Target, a DUF1566 domain-containing protein from Achromobacter: GGKEFDLIDVEFKDLSSAVTERGEVNGHADWRAPDQEDMMLAYINVPHLFDKDDWYWTNKPYGSCYAWAVDFEGGLVDTWTRRGEFRVRPVRSIIA

Starting nanobody, numbered sequentially rather than by an antibody scheme: DVQLVESGGGLVQPGGSLRLSCAASGRISGSYITGWFRQAPGKAREFVVAILRRGNTKDAVSLEGRFTISRDNAKNTVYLQINSLRPEDTAVYYCASAERRGPYSIDSPDNYDYWGQGTLVTVSS

In silico complex, binder last:
Amino acid sequence: GGKEFDLIDVEFKDLSSAVTERGEVNGHADWRAPDQEDMMLAYINVPHLFDKDDWYWTNKPYGSCYAWAVDFEGGLVDTWTRRGEFRVRPVRSIIA
Amino acid sequence: DVQLVESGGGLVQPGGSLRLSCAASGRISGSYITGWFRQAPGKAREFVVAILRRGNTKDAVSLEGRFTISRDNAKNTVYLQINSLRPEDTAVYYCASAERRGPYSIDSPDNYDYWGQGTLVTVSS
């Protein structure tokens, strides 16, 4: 088995908002901002839910001013200034 | 086709500031990314900063936040603000853009389709 994901609606948020703990949505309260592994696994398993024209935030800061984001058209993982808004796709892990 | 023309380079003293301009003579709207690179004599072209069509920015961490990109869509112009200038910032500064996302990291010159002629910034020692 691999890790399975459940997803909720995409949002546009800055990094601080992207990492904020989520409350209950769709009967679950364990939603979180994804890390790079989460994003790649979700993209591999449910690629139709991702817009290849956009970058997606991860929950990983890089220093005080930057954070990691993922781009699926080019397969890039890179750092961006955290004040800008990218898409956020909250995830939860379920039993593999 | 996009043509890019840099301006604003010159001689400055250490600790000073300078704003470079990159005027597009074609349609800059719709470009996926626009950025600034620099090249000191005898060195490879180095990424400085970039701005996506949507406004997100990335700068080279090694430059310690001293370089800021901005865009004025009404003037079809992108700017580079350079603060706290140091002698090692002496270089030819190039504006570059790409209409579409390329296959490399955005700090790679190989992703950029259009390049300006460059403008020289000299910081006195």

All structures and binding outcomes here come from computer predictions, not measurements.

## Serine at 56

What does N56S do to the binder's CDR2, where N56 rests against target W80 and F86 and hydrogen-bonds to the E85 backbone?

It is predicted to destabilize the complex, and no reliable binding mode emerges. Serine is probably too short to provide both the packing and the hydrogen bond. The starting design remains the template, the best design so far.

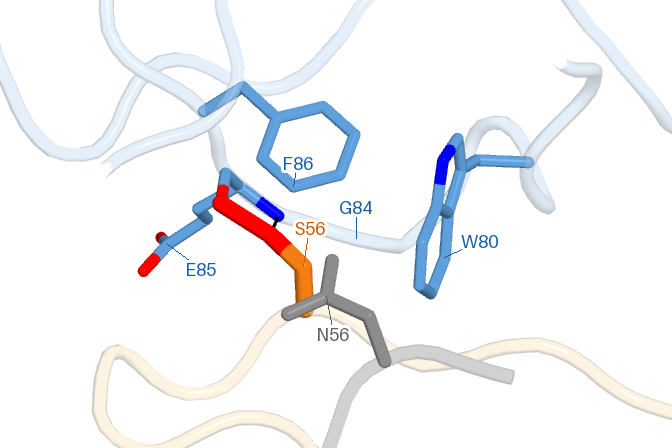
N56S near target W80, E85 and F86, with the old side chain gray, the new one orange and target residues blue. These views use one predicted model apiece and draw its polar contacts as dashes; a bond that most other predictions lack is treated as absent in the text.

## Positions 101 and 106

In CDR3, R101 lies against target D71 and E73, forming a salt bridge with D71, while I106 touches W80. What follows from R101K with I106V?

The pair is predicted to stabilize the complex and enters the template. K101 bridges to both D71 and E73, packs against target D53 and hydrogen-bonds to the target's K52 backbone; V106 still meets W80. Lysine's fit among these acids is the likelier explanation, though the changes are not tested separately.

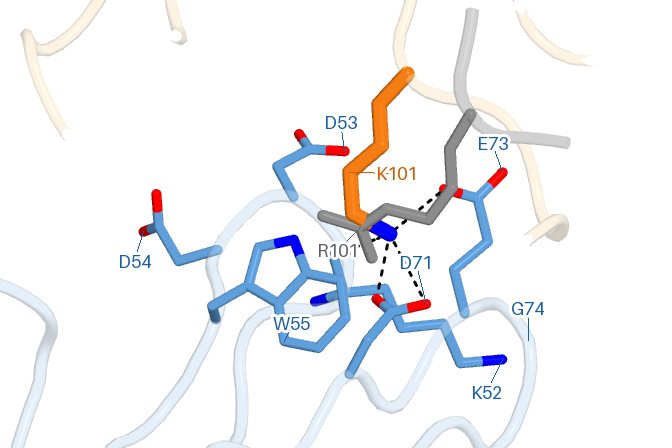
R101K beside target K52, D53, D71 and E73.

## Positions 101, 102 and 104

How do K101Y, G102N and Y104L fare, given that K101 pairs with two target acids, G102 grazes E73 and Y104 brushes L76?

Strong destabilization is predicted, with no dependable placement of the binder. Losing lysine's charge is a plausible cause, but the other changes may contribute.

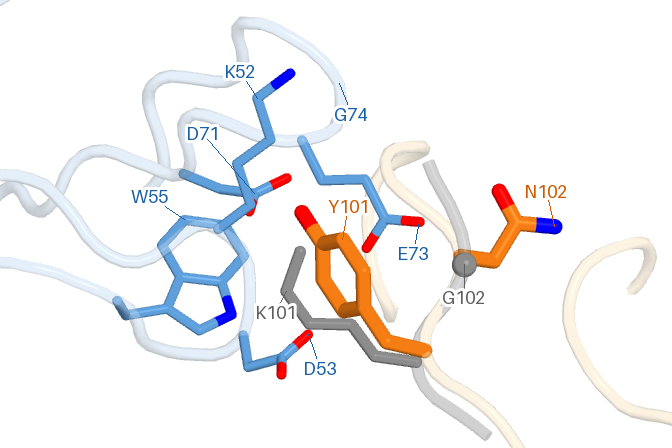
K101Y and G102N near target D53, D71 and E73, overlaid on the earlier design's pose.

## Glutamate at 59

Binder D59 leans on target Y66 and hydrogen-bonds to it. What if D59E lengthens the side chain?

This change is predicted to stabilize the complex and is kept. E59 preserves both interactions and also packs against target T81, so the extra methylene seems to add reach while retaining the useful carboxylate.

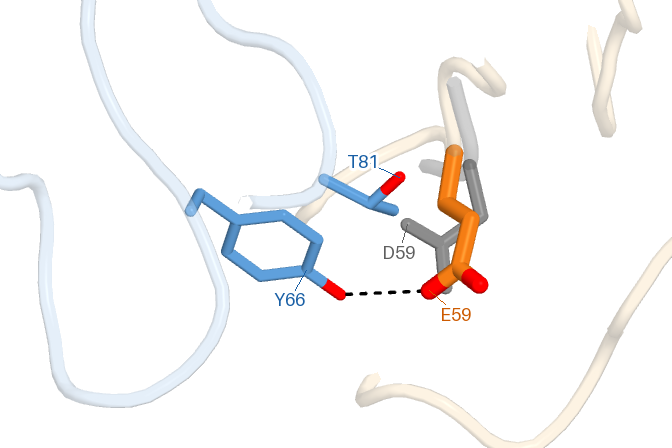
D59E with target Y66 and T81.

## Positions 57, 103 and 105

Binder T57 hydrogen-bonds to target T81 through backbone and side chain. P103 skims E73, G74 and L76, and S105 now only brushes L76 and D78. What comes of T57R, P103G and S105F?

Together they are predicted to stabilize the complex, and all join the template. R57 keeps the backbone bonds but loses the side-chain one, G103 remains peripheral, and F105 packs against L76 and D78. Binder R54 gains a hydrogen bond to the target's E85 backbone, while V106 loses its W80 packing. The phenyl ring may help by covering leucine's nonpolar surface, although no change can be credited alone.

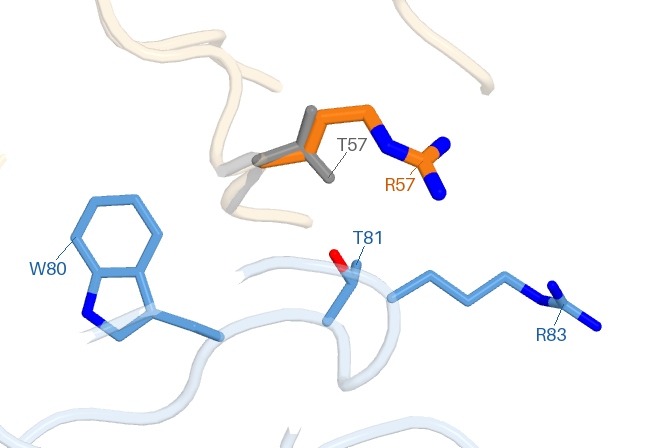
T57R near target W80, T81 and R83.

## Histidine at 101

What happens when K101H replaces the binder's partner for target D71 and E73?

The complex is predicted to be greatly destabilized, and the binder finds no convincing position. Histidine is shorter and mostly uncharged at neutral pH, so it probably cannot sustain lysine's salt bridges.

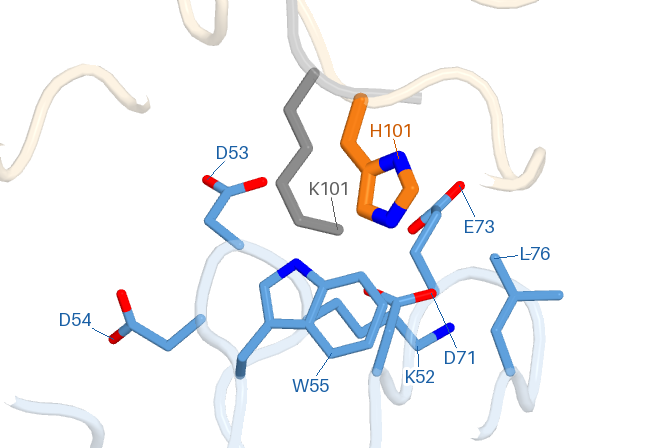
K101H among target K52, D53, D71 and E73.

## Positions 54, 58 and 103

Binder R54 pairs with target D9 and D54 and bonds to E85's backbone. K58 pairs with D78, hydrogen-bonds to T79 and lies against W80, while G103 skirts D71 and its neighbors. What is the effect of R54H, K58R and G103E?

They are predicted to destabilize the complex severely, leaving its arrangement uncertain. Removing a positive charge and adding a negative one near target acids could be responsible, as could arginine's bulk at 58.

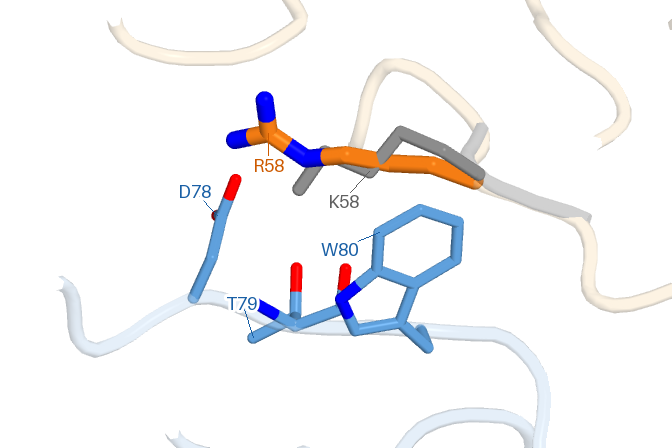
K58R near target D78, T79 and W80, superimposed on the earlier design's pose.

## Positions 32, 52 and 59

Binder Y32 hydrogen-bonds to target W55, L52 sits against W80 and F86, and E59 meets Y66 and T81. Where do Y32S, L52N and E59T lead?

The prediction is a sharply destabilized complex with no trustworthy geometry. Shorter side chains at 32 and 59 may miss their partners, and polar asparagine may suit the aromatic patch less than leucine. Their separate effects are unknown.

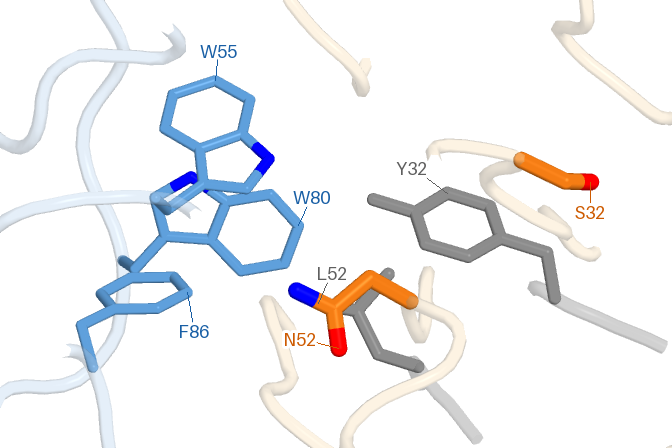
L52N and Y32S near target W55, W80 and F86.

## Positions 56, 59 and 101

What about N56P, E59D and K101G, which alter the binder's contacts with the target's W80–F86 patch, Y66 and the D71–E73 pair, respectively?

This variant is predicted to destabilize the complex heavily and yields no credible binding mode. Proline lacks asparagine's side-chain amide, aspartate undoes an earlier gain, and glycine removes the charge; each could contribute.

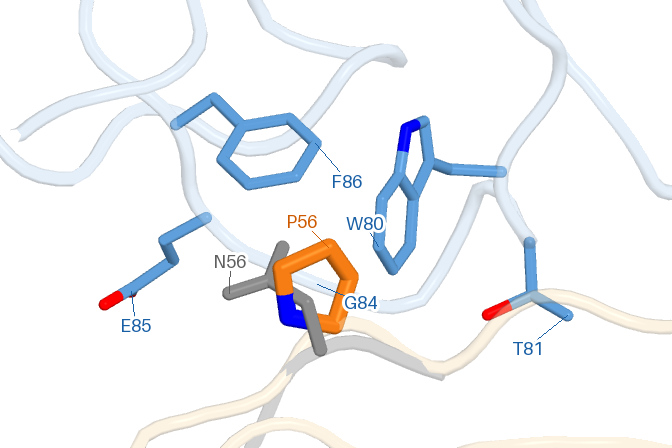
N56P near target W80, E85 and F86, placed on the earlier design's pose.

## Aspartate at 56

Binder N56 still touches target W80, F86 and the E85 backbone. How does the similarly shaped N56D behave?

A large destabilization is predicted, with the binder's placement unresolved. Aspartate cannot donate a side-chain hydrogen bond and brings negative charge near E85. Together with the serine result, this suggests that both amide chemistry and length matter.

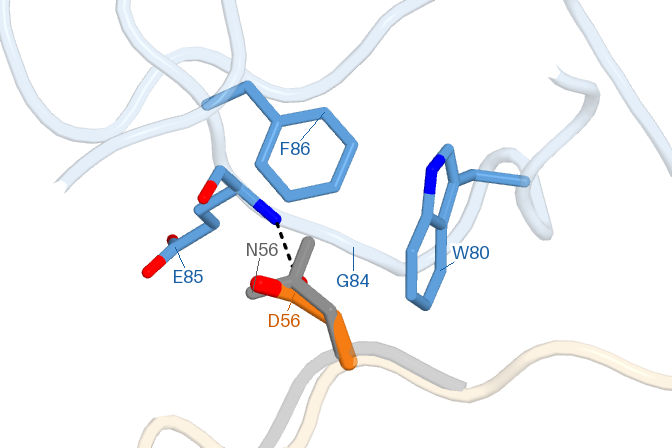
N56D beside target W80, E85 and F86.

## Positions 102, 104 and 105

Binder G102 lightly touches target D71 and E73, Y104 grazes L76, and F105 covers L76 and D78. What do G102T, Y104P and F105Y bring?

They are predicted to destabilize the complex substantially. T102 barely reaches E73, P104 packs against D71 and L76, and Y105 packs only against L76. Elsewhere, binder N56 and V106 gain packing on target G84 and W80, but E59 loses its packing on Y66 and T81, and R54 its bond to E85. A reshaped CDR3 may shift the whole binder unfavorably.

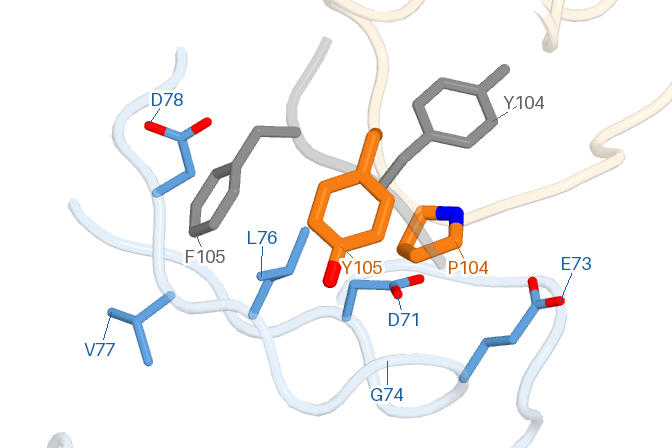
Y104P and F105Y near target D71, L76 and D78.

## Positions 102 and 107

Binder G102 only skims target D71 and E73, and D107 has no lasting target contact. What results from G102R with D107S?

Predicted stability is essentially unchanged, so the template stays. R102 forms no salt bridge and S107 makes no steady contact, which may explain the indifference, although binder K58 and V106 gain packing on target D78 and W80.

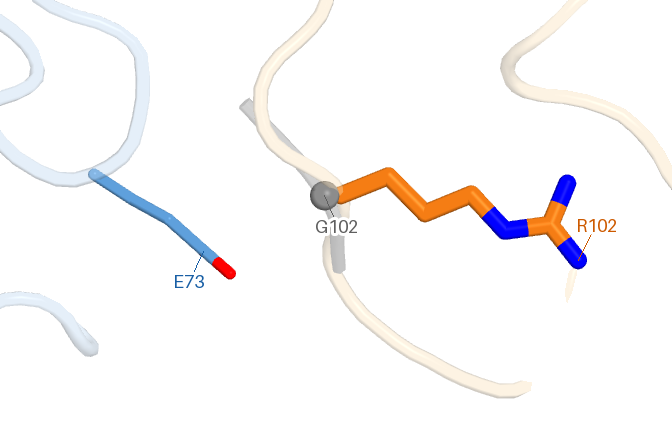
G102R near target E73.

## Positions 52 and 102

How does the binder respond to L52A and G102F, when L52 nestles against target W80 and F86 and G102 hardly touches the nearby acids?

The pair is predicted to destabilize the complex greatly, and no clear docking arrangement remains. Alanine probably leaves a gap against the aromatic rings, though phenylalanine could also disturb CDR3.

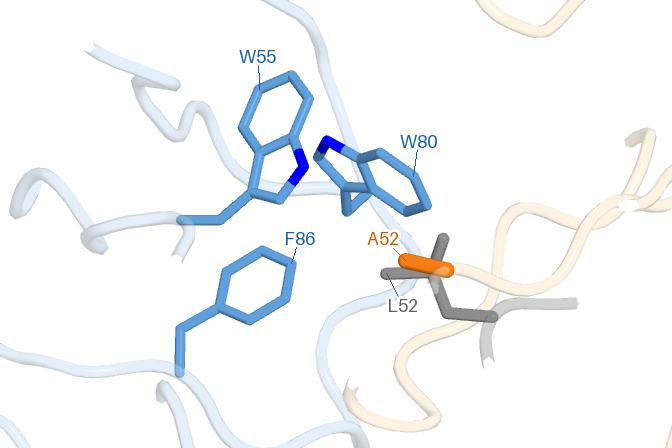
L52A near target W55, W80 and F86.

## Positions 33, 102 and 107

What if I33A accompanies G102R and D107S? Binder I33 and D107 lack steady target contacts, and G102 just brushes D71 and E73.

The combination is predicted to stabilize the complex and becomes the template. A33 and S107 stay clear of the target, R102 grazes E73, and K58 and V106 gain the same packing as before. Since the other two changes were neutral together, I33A appears to make the difference in this setting. The contacts do not explain why.

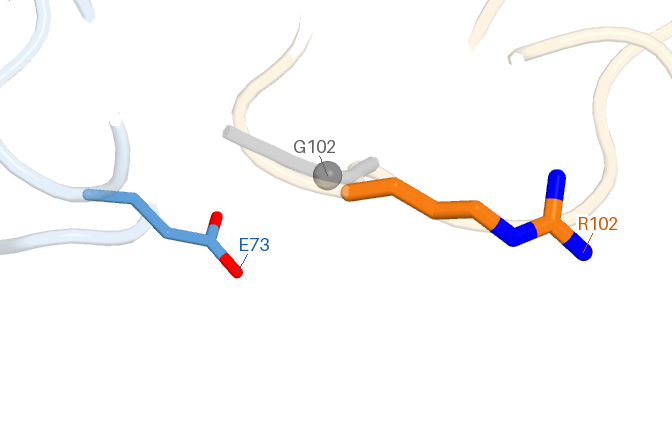
G102R alongside target E73.

## Positions 57, 102 and 105

Binder R57 holds target T81 through its backbone, R102 brushes E73, and F105 rests on L76 and D78. What do R57T, R102L and F105T do?

Major destabilization is predicted, without a well-defined binding mode. Earlier templates tolerated threonine at 57 and a small residue at 105, so lost ring packing may be only part of the cause; leucine at 102 could also matter.

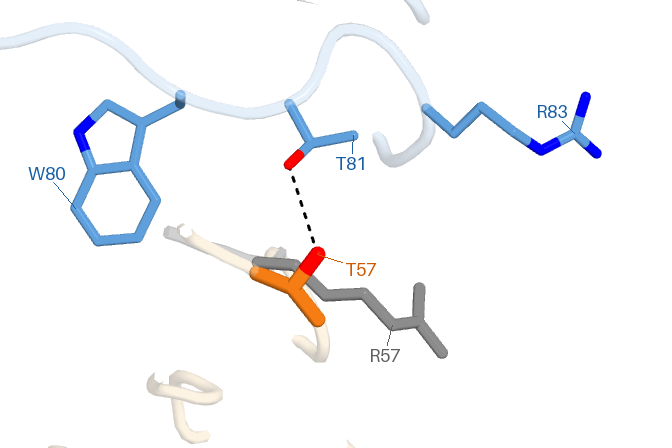
R57T beside target W80, T81 and R83.

## Positions 30 and 100

Neither G30 nor R100 of the binder touches the target consistently. What is the outcome of G30S with R100K?

They are predicted to destabilize the complex and are not kept. Neither new residue makes a steady contact, so any explanation, such as altered loop shape, is speculative.

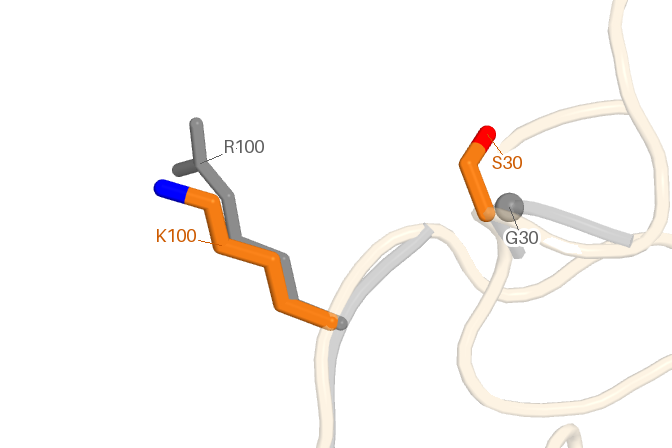
G30S and R100K, with no target residue close enough to be drawn.

## What the target favors

The best design carries I33A, T57R, D59E, R101K, G102R, P103G, S105F, I106V and D107S. It is predicted to form a much more stable complex than the start, with moderate confidence in the modelled interface.

Its sequence: DVQLVESGGGLVQPGGSLRLSCAASGRISGSYATGWFRQAPGKAREFVVAILRRGNRKEAVSLEGRFTISRDNAKNTVYLQINSLRPEDTAVYYCASAERKRGYFVSSPDNYDYWGQGTLVTVSS

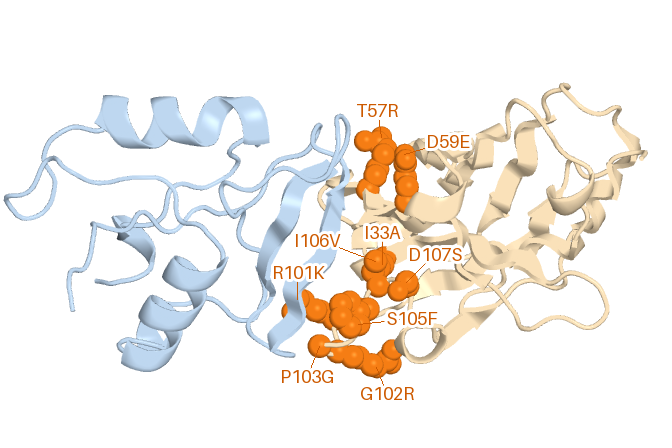
The final complex, with the target pale blue, the binder pale orange and side chains differing from the start as orange spheres.

The predictions favor a CDR2 with nonpolar L52 and the amide of N56 against target W80 and F86, backbone pairing between binder position 57 and T81, and a long acidic E59 reaching Y66 and T81. Positive side chains suit the target's acids: R54 for D9 and D54, K58 for D78, and especially K101 for D71 and E73. Binder Y32 hydrogen-bonds to W55, while nonpolar F105 and V106 cover L76 and W80, though their individual contributions are untested.

The predictions argue most directly against serine or aspartate at 56 and histidine at 101. Combined changes also counsel against shrinking L52 or making it polar, removing the charge at 54, or placing proline at 104. Even positions without target contacts, such as 33, can affect predicted stability and deserve care.